# Sequence changes in an antibody Fv modelled against mouse CD2

The target is the Ig-like V-type domain of the mouse T-cell surface antigen CD2.

Target sequence: RDNETIWGVLGHGITLNIPNFQMTDDIDEVRWVRRGTLVAEFKRKKPPFLISETYEVLANGSLKIKKPMMRNDSGTYNVMVYGTNGMTRLEKDLDVRIL

Starting Fv, numbered sequentially along each chain: VH: QVQLVQSGAEVKKPGSSVKVSCKASGGNYRYLIISWVRQAPGQGLEWMGWILFHKKFTNYAQKFQGRVIITADESSNTAYMELNSLKSEDTAVYYCAKLGERTNKGGTITVTNVLDIWGQGTMVTVSS VL: DIVLTQTPLSLPVSLGDQASISCRSSQSFLYSNGNSYFHWYLQKPGQSPKLLIYKASNRFSGVPDRFSGSGSGTDFTLKISRVEAEDLGVYFCSQLNHDLRLTFGAGTKLELK

All structures and binding outcomes here are predictions from scoring computer-built interfaces, not measurements.

## Trial 1: heavy-chain G107W and light-chain Y31D

Heavy-chain Gly107 in CDR-H3 grazes target Pro47 and Pro48, while light-chain Tyr31 in CDR-L1 rests against target Thr54 and Lys67. With both changes, predicted affinity decreases, so the starting design remains the parent. Trp107 packs against Pro47, but Asp31 makes no lasting contact, and light-chain Tyr37 loses its hold on target Glu53. These losses may outweigh the added packing, although neither change is tested alone.

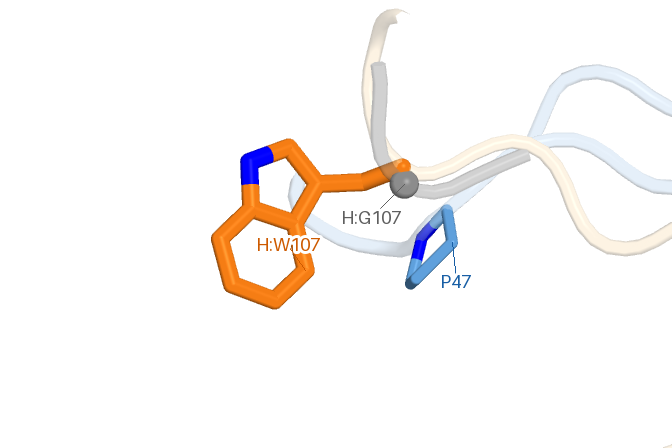
Heavy-chain G107W beside target Pro47, with the old side chain gray, the new one orange and target residues blue. The close-ups each come from a single predicted structure, whose polar contacts are dashed; the text follows the consensus of the predictions, so the two can differ.

## Trial 2: heavy-chain K55L

Lys55 in CDR-H2 lies against target Arg31, bringing two positive charges together. The leucine variant comes out ahead in the prediction and becomes the parent. Leu55 still packs against Arg31, so its shape probably preserves the contact while its neutral side chain relieves the repulsion.

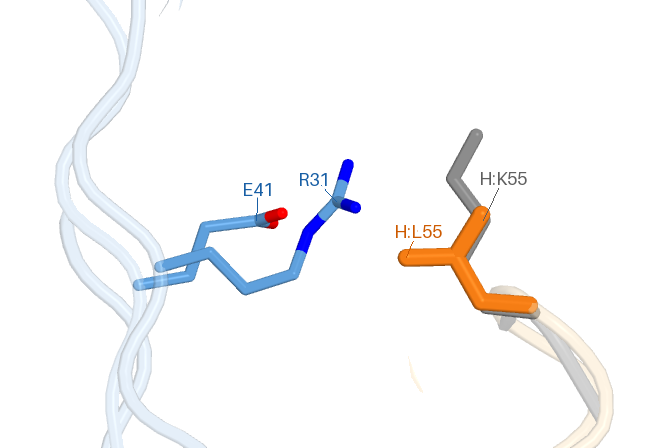
Heavy-chain K55L with target Arg31 and Glu41.

## Trial 3: heavy-chain F57T and R102F

Phe57 in CDR-H2 covers target Val33, Gly36, Thr37 and Leu38, and Arg102 in CDR-H3 forms a salt bridge with target Glu53. The double variant is a poorer predicted binder and is discarded. Both new residues only brush the target, though heavy-chain Leu55 now reaches Leu38. Losing either the broad aromatic contact or the polar partner for Glu53 could be responsible.

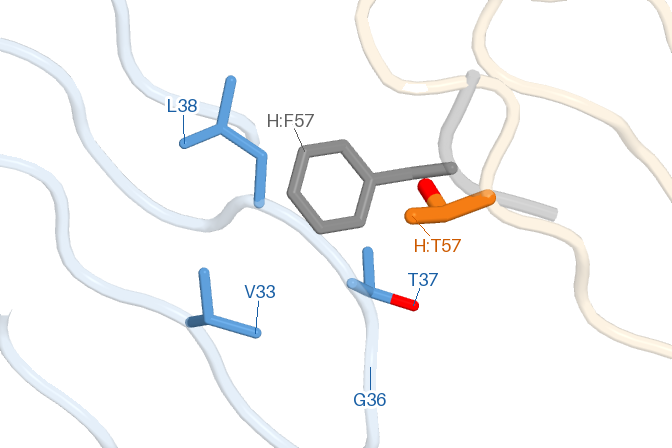
Heavy-chain F57T with target Val33, Gly36, Thr37 and Leu38.

## Trial 4: heavy-chain T108L

Thr108 in CDR-H3 contacts target Pro48 and Leu50. Leucine here is inferior by the score, and threonine stays. Leu108 additionally reaches target Phe49, while heavy-chain Leu52 loses contact with that ring. The larger side chain may merely rearrange the packing without improving the fit.

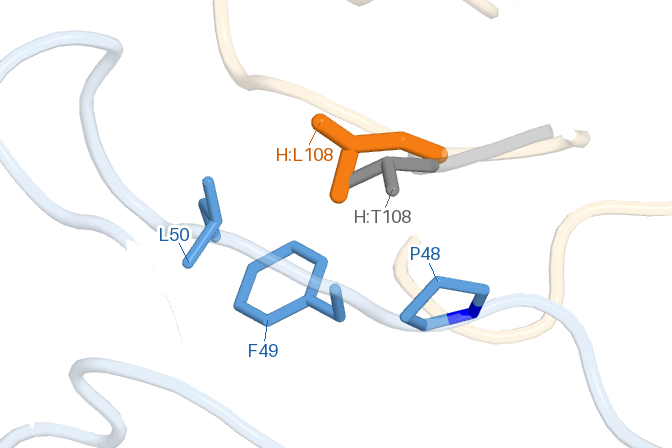
Heavy-chain T108L with target Pro48, Phe49 and Leu50.

## Trial 5: heavy-chain I109N

Ile109 in CDR-H3 packs against target Pro47 and Phe49, and its backbone hydrogen-bonds to those of Pro48 and Leu50. Predicted affinity decreases with asparagine, which is not kept. The backbone bonds survive, but both side-chain contacts disappear, suggesting that a short polar residue offers too little hydrocarbon surface.

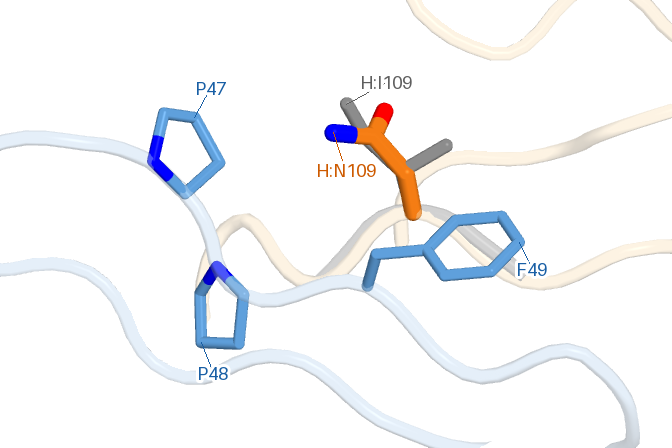
Heavy-chain I109N with target Pro47, Pro48 and Phe49.

## Trial 6: heavy-chain Y31V and L55S

Tyr31 in CDR-H1 hydrogen-bonds to target Glu41 and leans on Phe49, while Leu55 contacts target Arg31. This pair comes out far behind in the prediction and is dropped. Val31 still meets Phe49 but cannot hydrogen-bond through its side chain, and Ser55 only skims target Leu38. Heavy-chain His54 also loses its bond to Glu41. Losing both bonds along with the Arg31 packing plausibly explains the large decline.

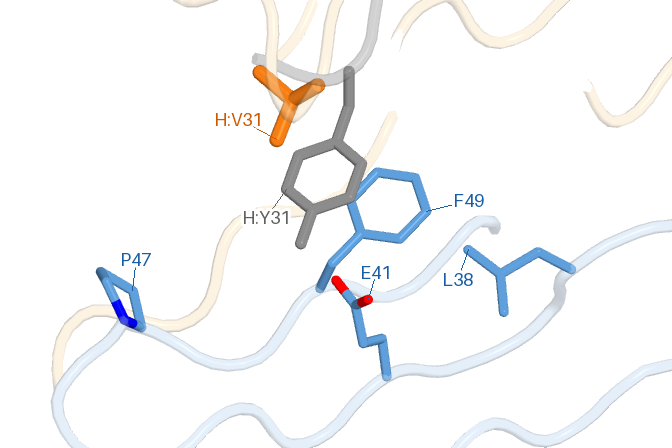
Heavy-chain Y31V with target Leu38, Glu41, Pro47 and Phe49.

## Trial 7: heavy-chain L55I

Leu55, which packs against target Arg31, is replaced by its isomer. The result is a much poorer predicted binder, so leucine remains. Ile55 still touches Arg31, but the pose shifts. Heavy-chain Tyr31, Ile33 and Asn59 gain contacts, whereas heavy-chain Leu52 leaves target Leu38 and light-chain Asn35 and Lys55 release target Glu53. Being uncharged is apparently not enough here, and branching next to the backbone may fit badly.

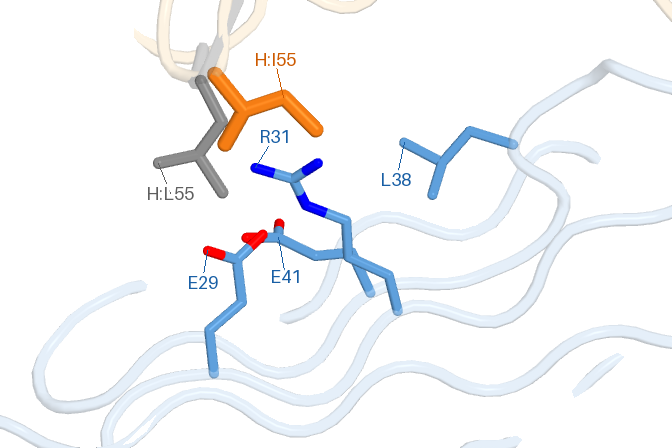
Heavy-chain L55I with target Glu29, Arg31, Leu38 and Glu41, the old binder superimposed on the new pose.

## Trial 8: heavy-chain T58V

Thr58 in CDR-H2 lies at the margin of target Gly36 and Thr37. Predicted affinity is essentially unchanged, and the parent stands. The similarly shaped valine grazes only Gly36, so the threonine hydroxyl seems to contribute little.

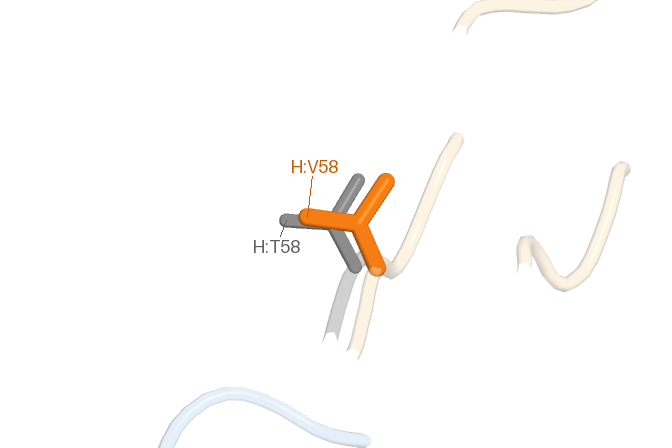
Heavy-chain T58V, with no target residue close enough to draw.

## Trial 9: heavy-chain I109K and T110V

Ile109 contacts target Pro47 and Phe49 and pairs with the target backbone, while its neighbour Thr110 rests on target Ser52 and Glu53. The combination is superior by the score and becomes the parent. Lys109 gives up Phe49 but keeps the backbone bonds and, unlike asparagine, the Pro47 contact, probably through its long hydrocarbon stem. Val110 adds packing against target Leu50. Heavy-chain Thr108 now reaches Phe49, and light-chain Asp99 packs against target Arg35. A closer fit of the loop may explain the gain, which cannot be assigned to either change alone.

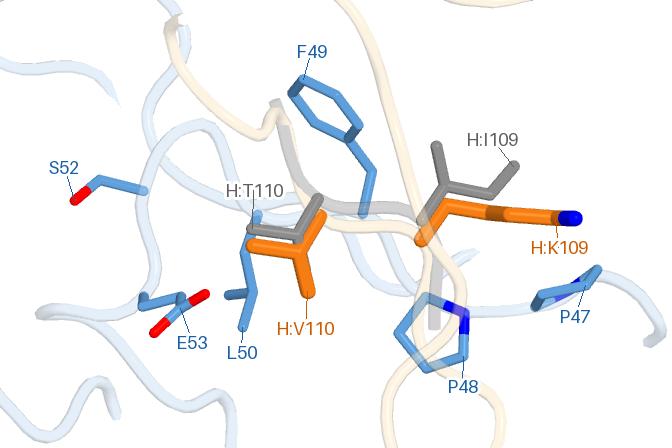
Heavy-chain I109K and T110V with target Pro47, Pro48, Phe49, Leu50, Ser52 and Glu53.

## Trial 10: heavy-chain V111L

Val111 in CDR-H3 sits against target Phe49 and Ile51 and shares a backbone hydrogen bond with Leu50. Predicted affinity decreases sharply, and the change is rejected. Leu111 retains these contacts, but light-chain Tyr37 moves from target Glu53 to Ser52, and light-chain Ser32 loses its bond to the backbone of target Lys66. The extra bulk may disturb how the Fv seats.

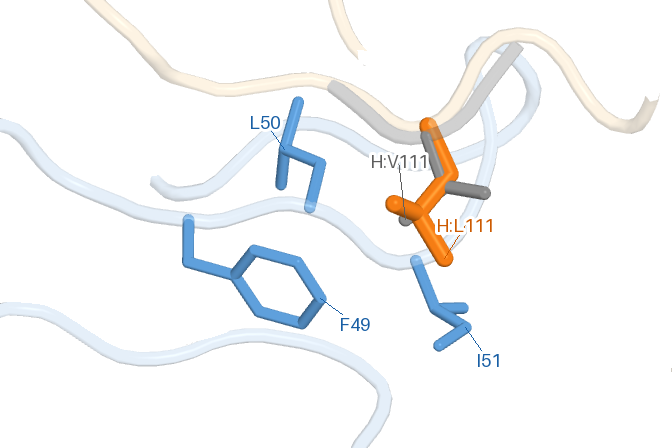
Heavy-chain V111L with target Phe49, Leu50 and Ile51.

## Trial 11: heavy-chain T108I

In the current parent, Thr108 contacts target Pro48, Phe49 and Leu50. Isoleucine comes out behind in the prediction and is not adopted. It touches the same residues, so the contacts do not explain the decline. Taken with the leucine variant, this suggests a preference for threonine's smaller size or its hydroxyl.

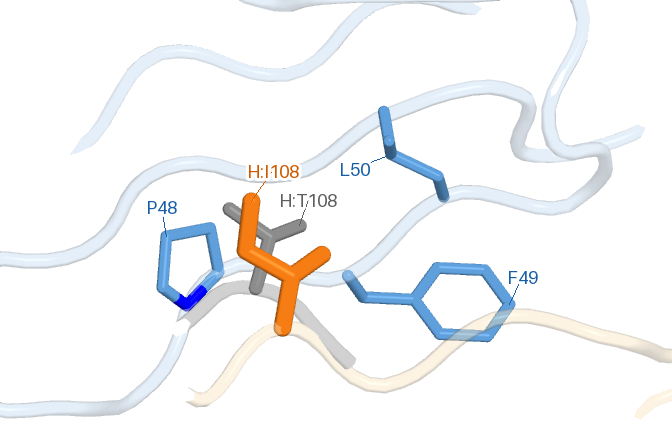
Heavy-chain T108I with target Pro48, Phe49 and Leu50.

## Trial 12: heavy-chain R102Y and V111L

Arg102 packs against target Glu53 and forms a salt bridge with it, while Val111 contacts target Phe49, Leu50 and Ile51. The pair is far inferior by the score and is set aside. Tyr102 hydrogen-bonds to Glu53, and Leu111 keeps valine's contacts. Leu111 is the likelier cause, given its large effect alone.

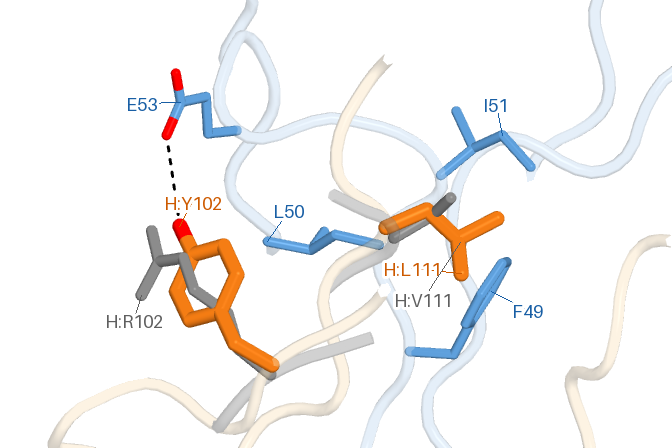
Heavy-chain V111L and R102Y with target Phe49, Leu50, Ile51 and Glu53.

## Trial 13: heavy-chain R102Y

Arg102, the salt-bridge partner of target Glu53, is now replaced on its own. The variant comes out about level in the prediction, and arginine is retained. Tyrosine's hydrogen bond to Glu53 appears to be an adequate substitute, which further implicates Leu111 in the preceding trial.

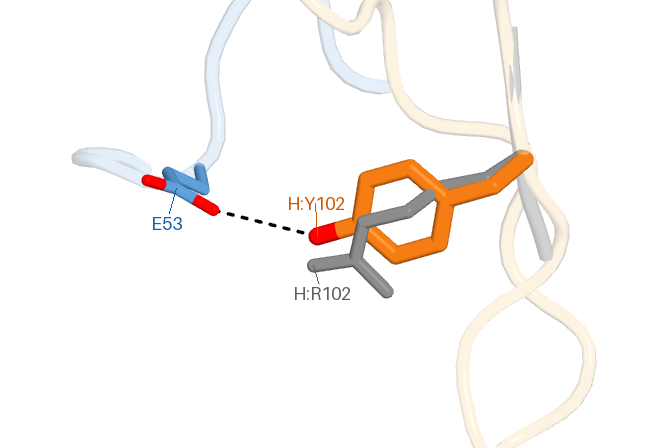
Heavy-chain R102Y with target Glu53.

## Trial 14: heavy-chain V110M

Val110 lies against target Leu50, Ser52 and Glu53. Methionine gives a poorer predicted binder, so valine stays. Met110 misses Ser52, and the packing of heavy-chain Thr108 on target Phe49 and light-chain Asp99 on target Arg35 is lost. A compact, branched side chain may support this loop better than a long, flexible one.

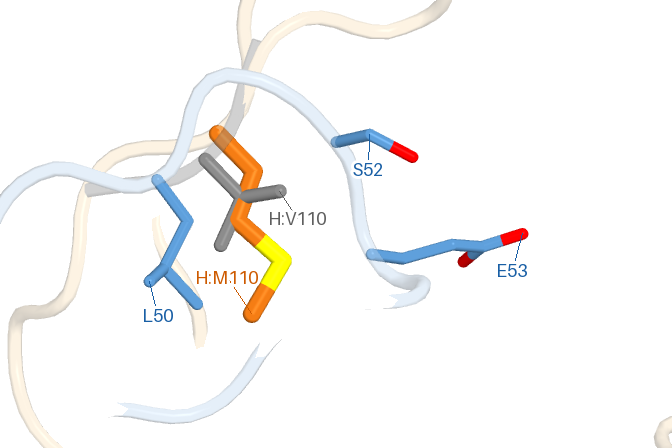
Heavy-chain V110M with target Leu50, Ser52 and Glu53.

## Trial 15: heavy-chain V111L and light-chain N33D

Heavy-chain Val111 contacts target Phe49, Leu50 and Ile51, and light-chain Asn33 in CDR-L1 lightly touches target Glu53. Predicted affinity decreases greatly, and neither change is kept. The modelled pose is too uncertain to assign contacts. Asp33 could repel Glu53, but Leu111 alone already causes a large decline.

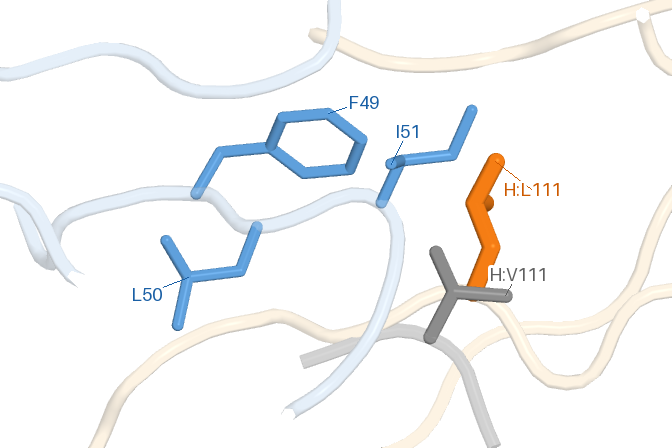
Heavy-chain V111L with target Phe49, Leu50 and Ile51.

## Trial 16: heavy-chain L52T

Leu52 in CDR-H2 makes a hydrophobic contact with target Leu38. Threonine comes out far behind in the prediction, leaving the parent in place. Thr52 has no stable target contact. Heavy-chain Tyr31 also loses its bond to target Glu41, light-chain Ser32 its bond to target Lys66, and light-chain Asp99 its salt bridge to target Arg34. Leu52 may therefore help position the whole Fv.

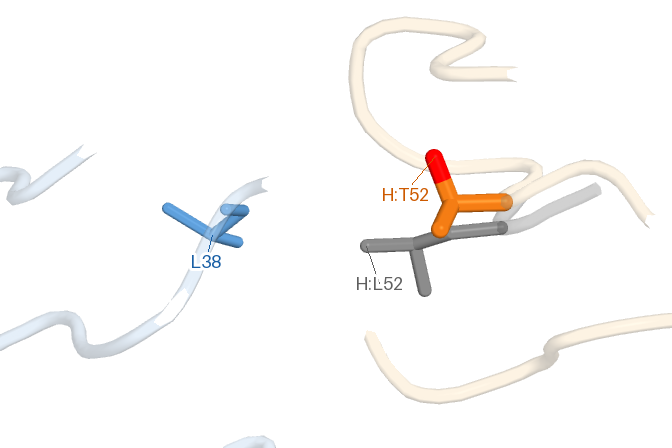
Heavy-chain L52T with target Leu38.

## Trial 17: light-chain F38L and R101I

Neither Phe38 in CDR-L1 nor Arg101 in CDR-L3 consistently touches the target. The variant is roughly equivalent by the score and is not carried forward. The replacements also stay clear of the target, which probably explains their small effect.

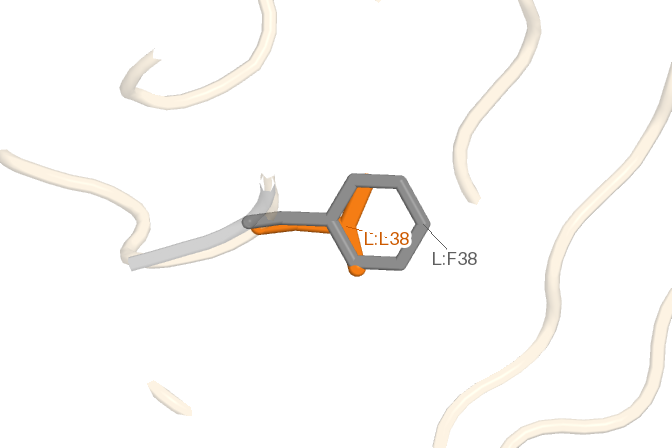
Light-chain F38L, with no target residue close enough to draw.

## Trial 18: light-chain Y31F

Tyr31 rests against target Thr54 and Lys67. Predicted affinity hardly moves when its hydroxyl is removed, and the parent is kept. Phe31 holds Lys67 but not Thr54, and light-chain Tyr37 trades target Glu53 for Ser52. The ring seems to matter more than the hydroxyl. Since Tyr37 makes the same switch with V111L, that switch alone is unlikely to explain the earlier decline.

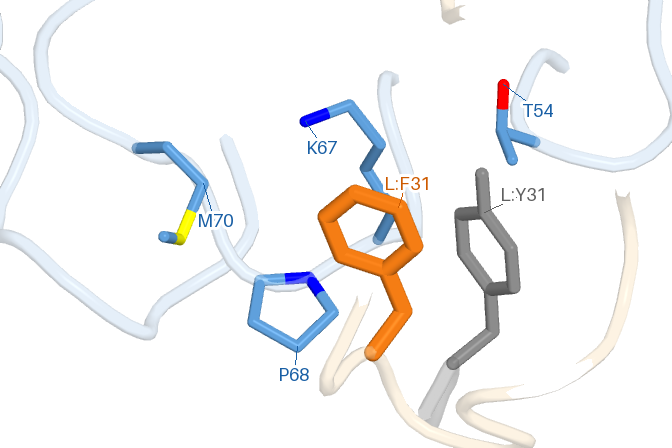
Light-chain Y31F with target Thr54, Lys67, Pro68 and Met70.

## The best design

The best design carries heavy-chain K55L, I109K and T110V. It is a better predicted binder than the starting Fv, and its interface is modelled with moderate confidence.

Final sequence: VH: QVQLVQSGAEVKKPGSSVKVSCKASGGNYRYLIISWVRQAPGQGLEWMGWILFHLKFTNYAQKFQGRVIITADESSNTAYMELNSLKSEDTAVYYCAKLGERTNKGGTKVVTNVLDIWGQGTMVTVSS VL: DIVLTQTPLSLPVSLGDQASISCRSSQSFLYSNGNSYFHWYLQKPGQSPKLLIYKASNRFSGVPDRFSGSGSGTDFTLKISRVEAEDLGVYFCSQLNHDLRLTFGAGTKLELK

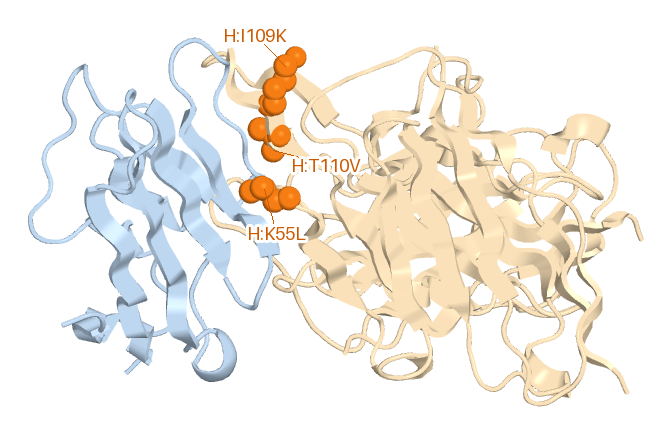
The final complex, with the target pale blue, the binder pale orange and side chains that differ from the start as orange spheres.

## What the predictions favor against CD2

Along the target loop from Pro47 to Glu53, the predictions favor backbone pairing through heavy-chain positions 109 and 111, with compact side chains at Thr108, Val110 and Val111. Lys109 is favored in combination with Val110. Around target Leu38 they favor hydrophobic cover from heavy-chain Leu52 and probably Phe57, and beside target Arg31 a leucine at heavy-chain position 55.

The charged target residues are met by polar partners. Glu41 pairs with heavy-chain Arg30, Tyr31 and His54. Glu53 pairs with light-chain Asn35, Tyr37 and Lys55, and with either arginine or tyrosine at heavy-chain position 102. Target Arg34 and Arg35 pair with light-chain Asp99, while target Lys67 accepts either aromatic residue tried at light-chain position 31.

The predictions disfavor lysine or isoleucine at heavy-chain position 55, short polar residues at 52 and 109, and larger hydrophobic residues at 108, 110 and especially 111.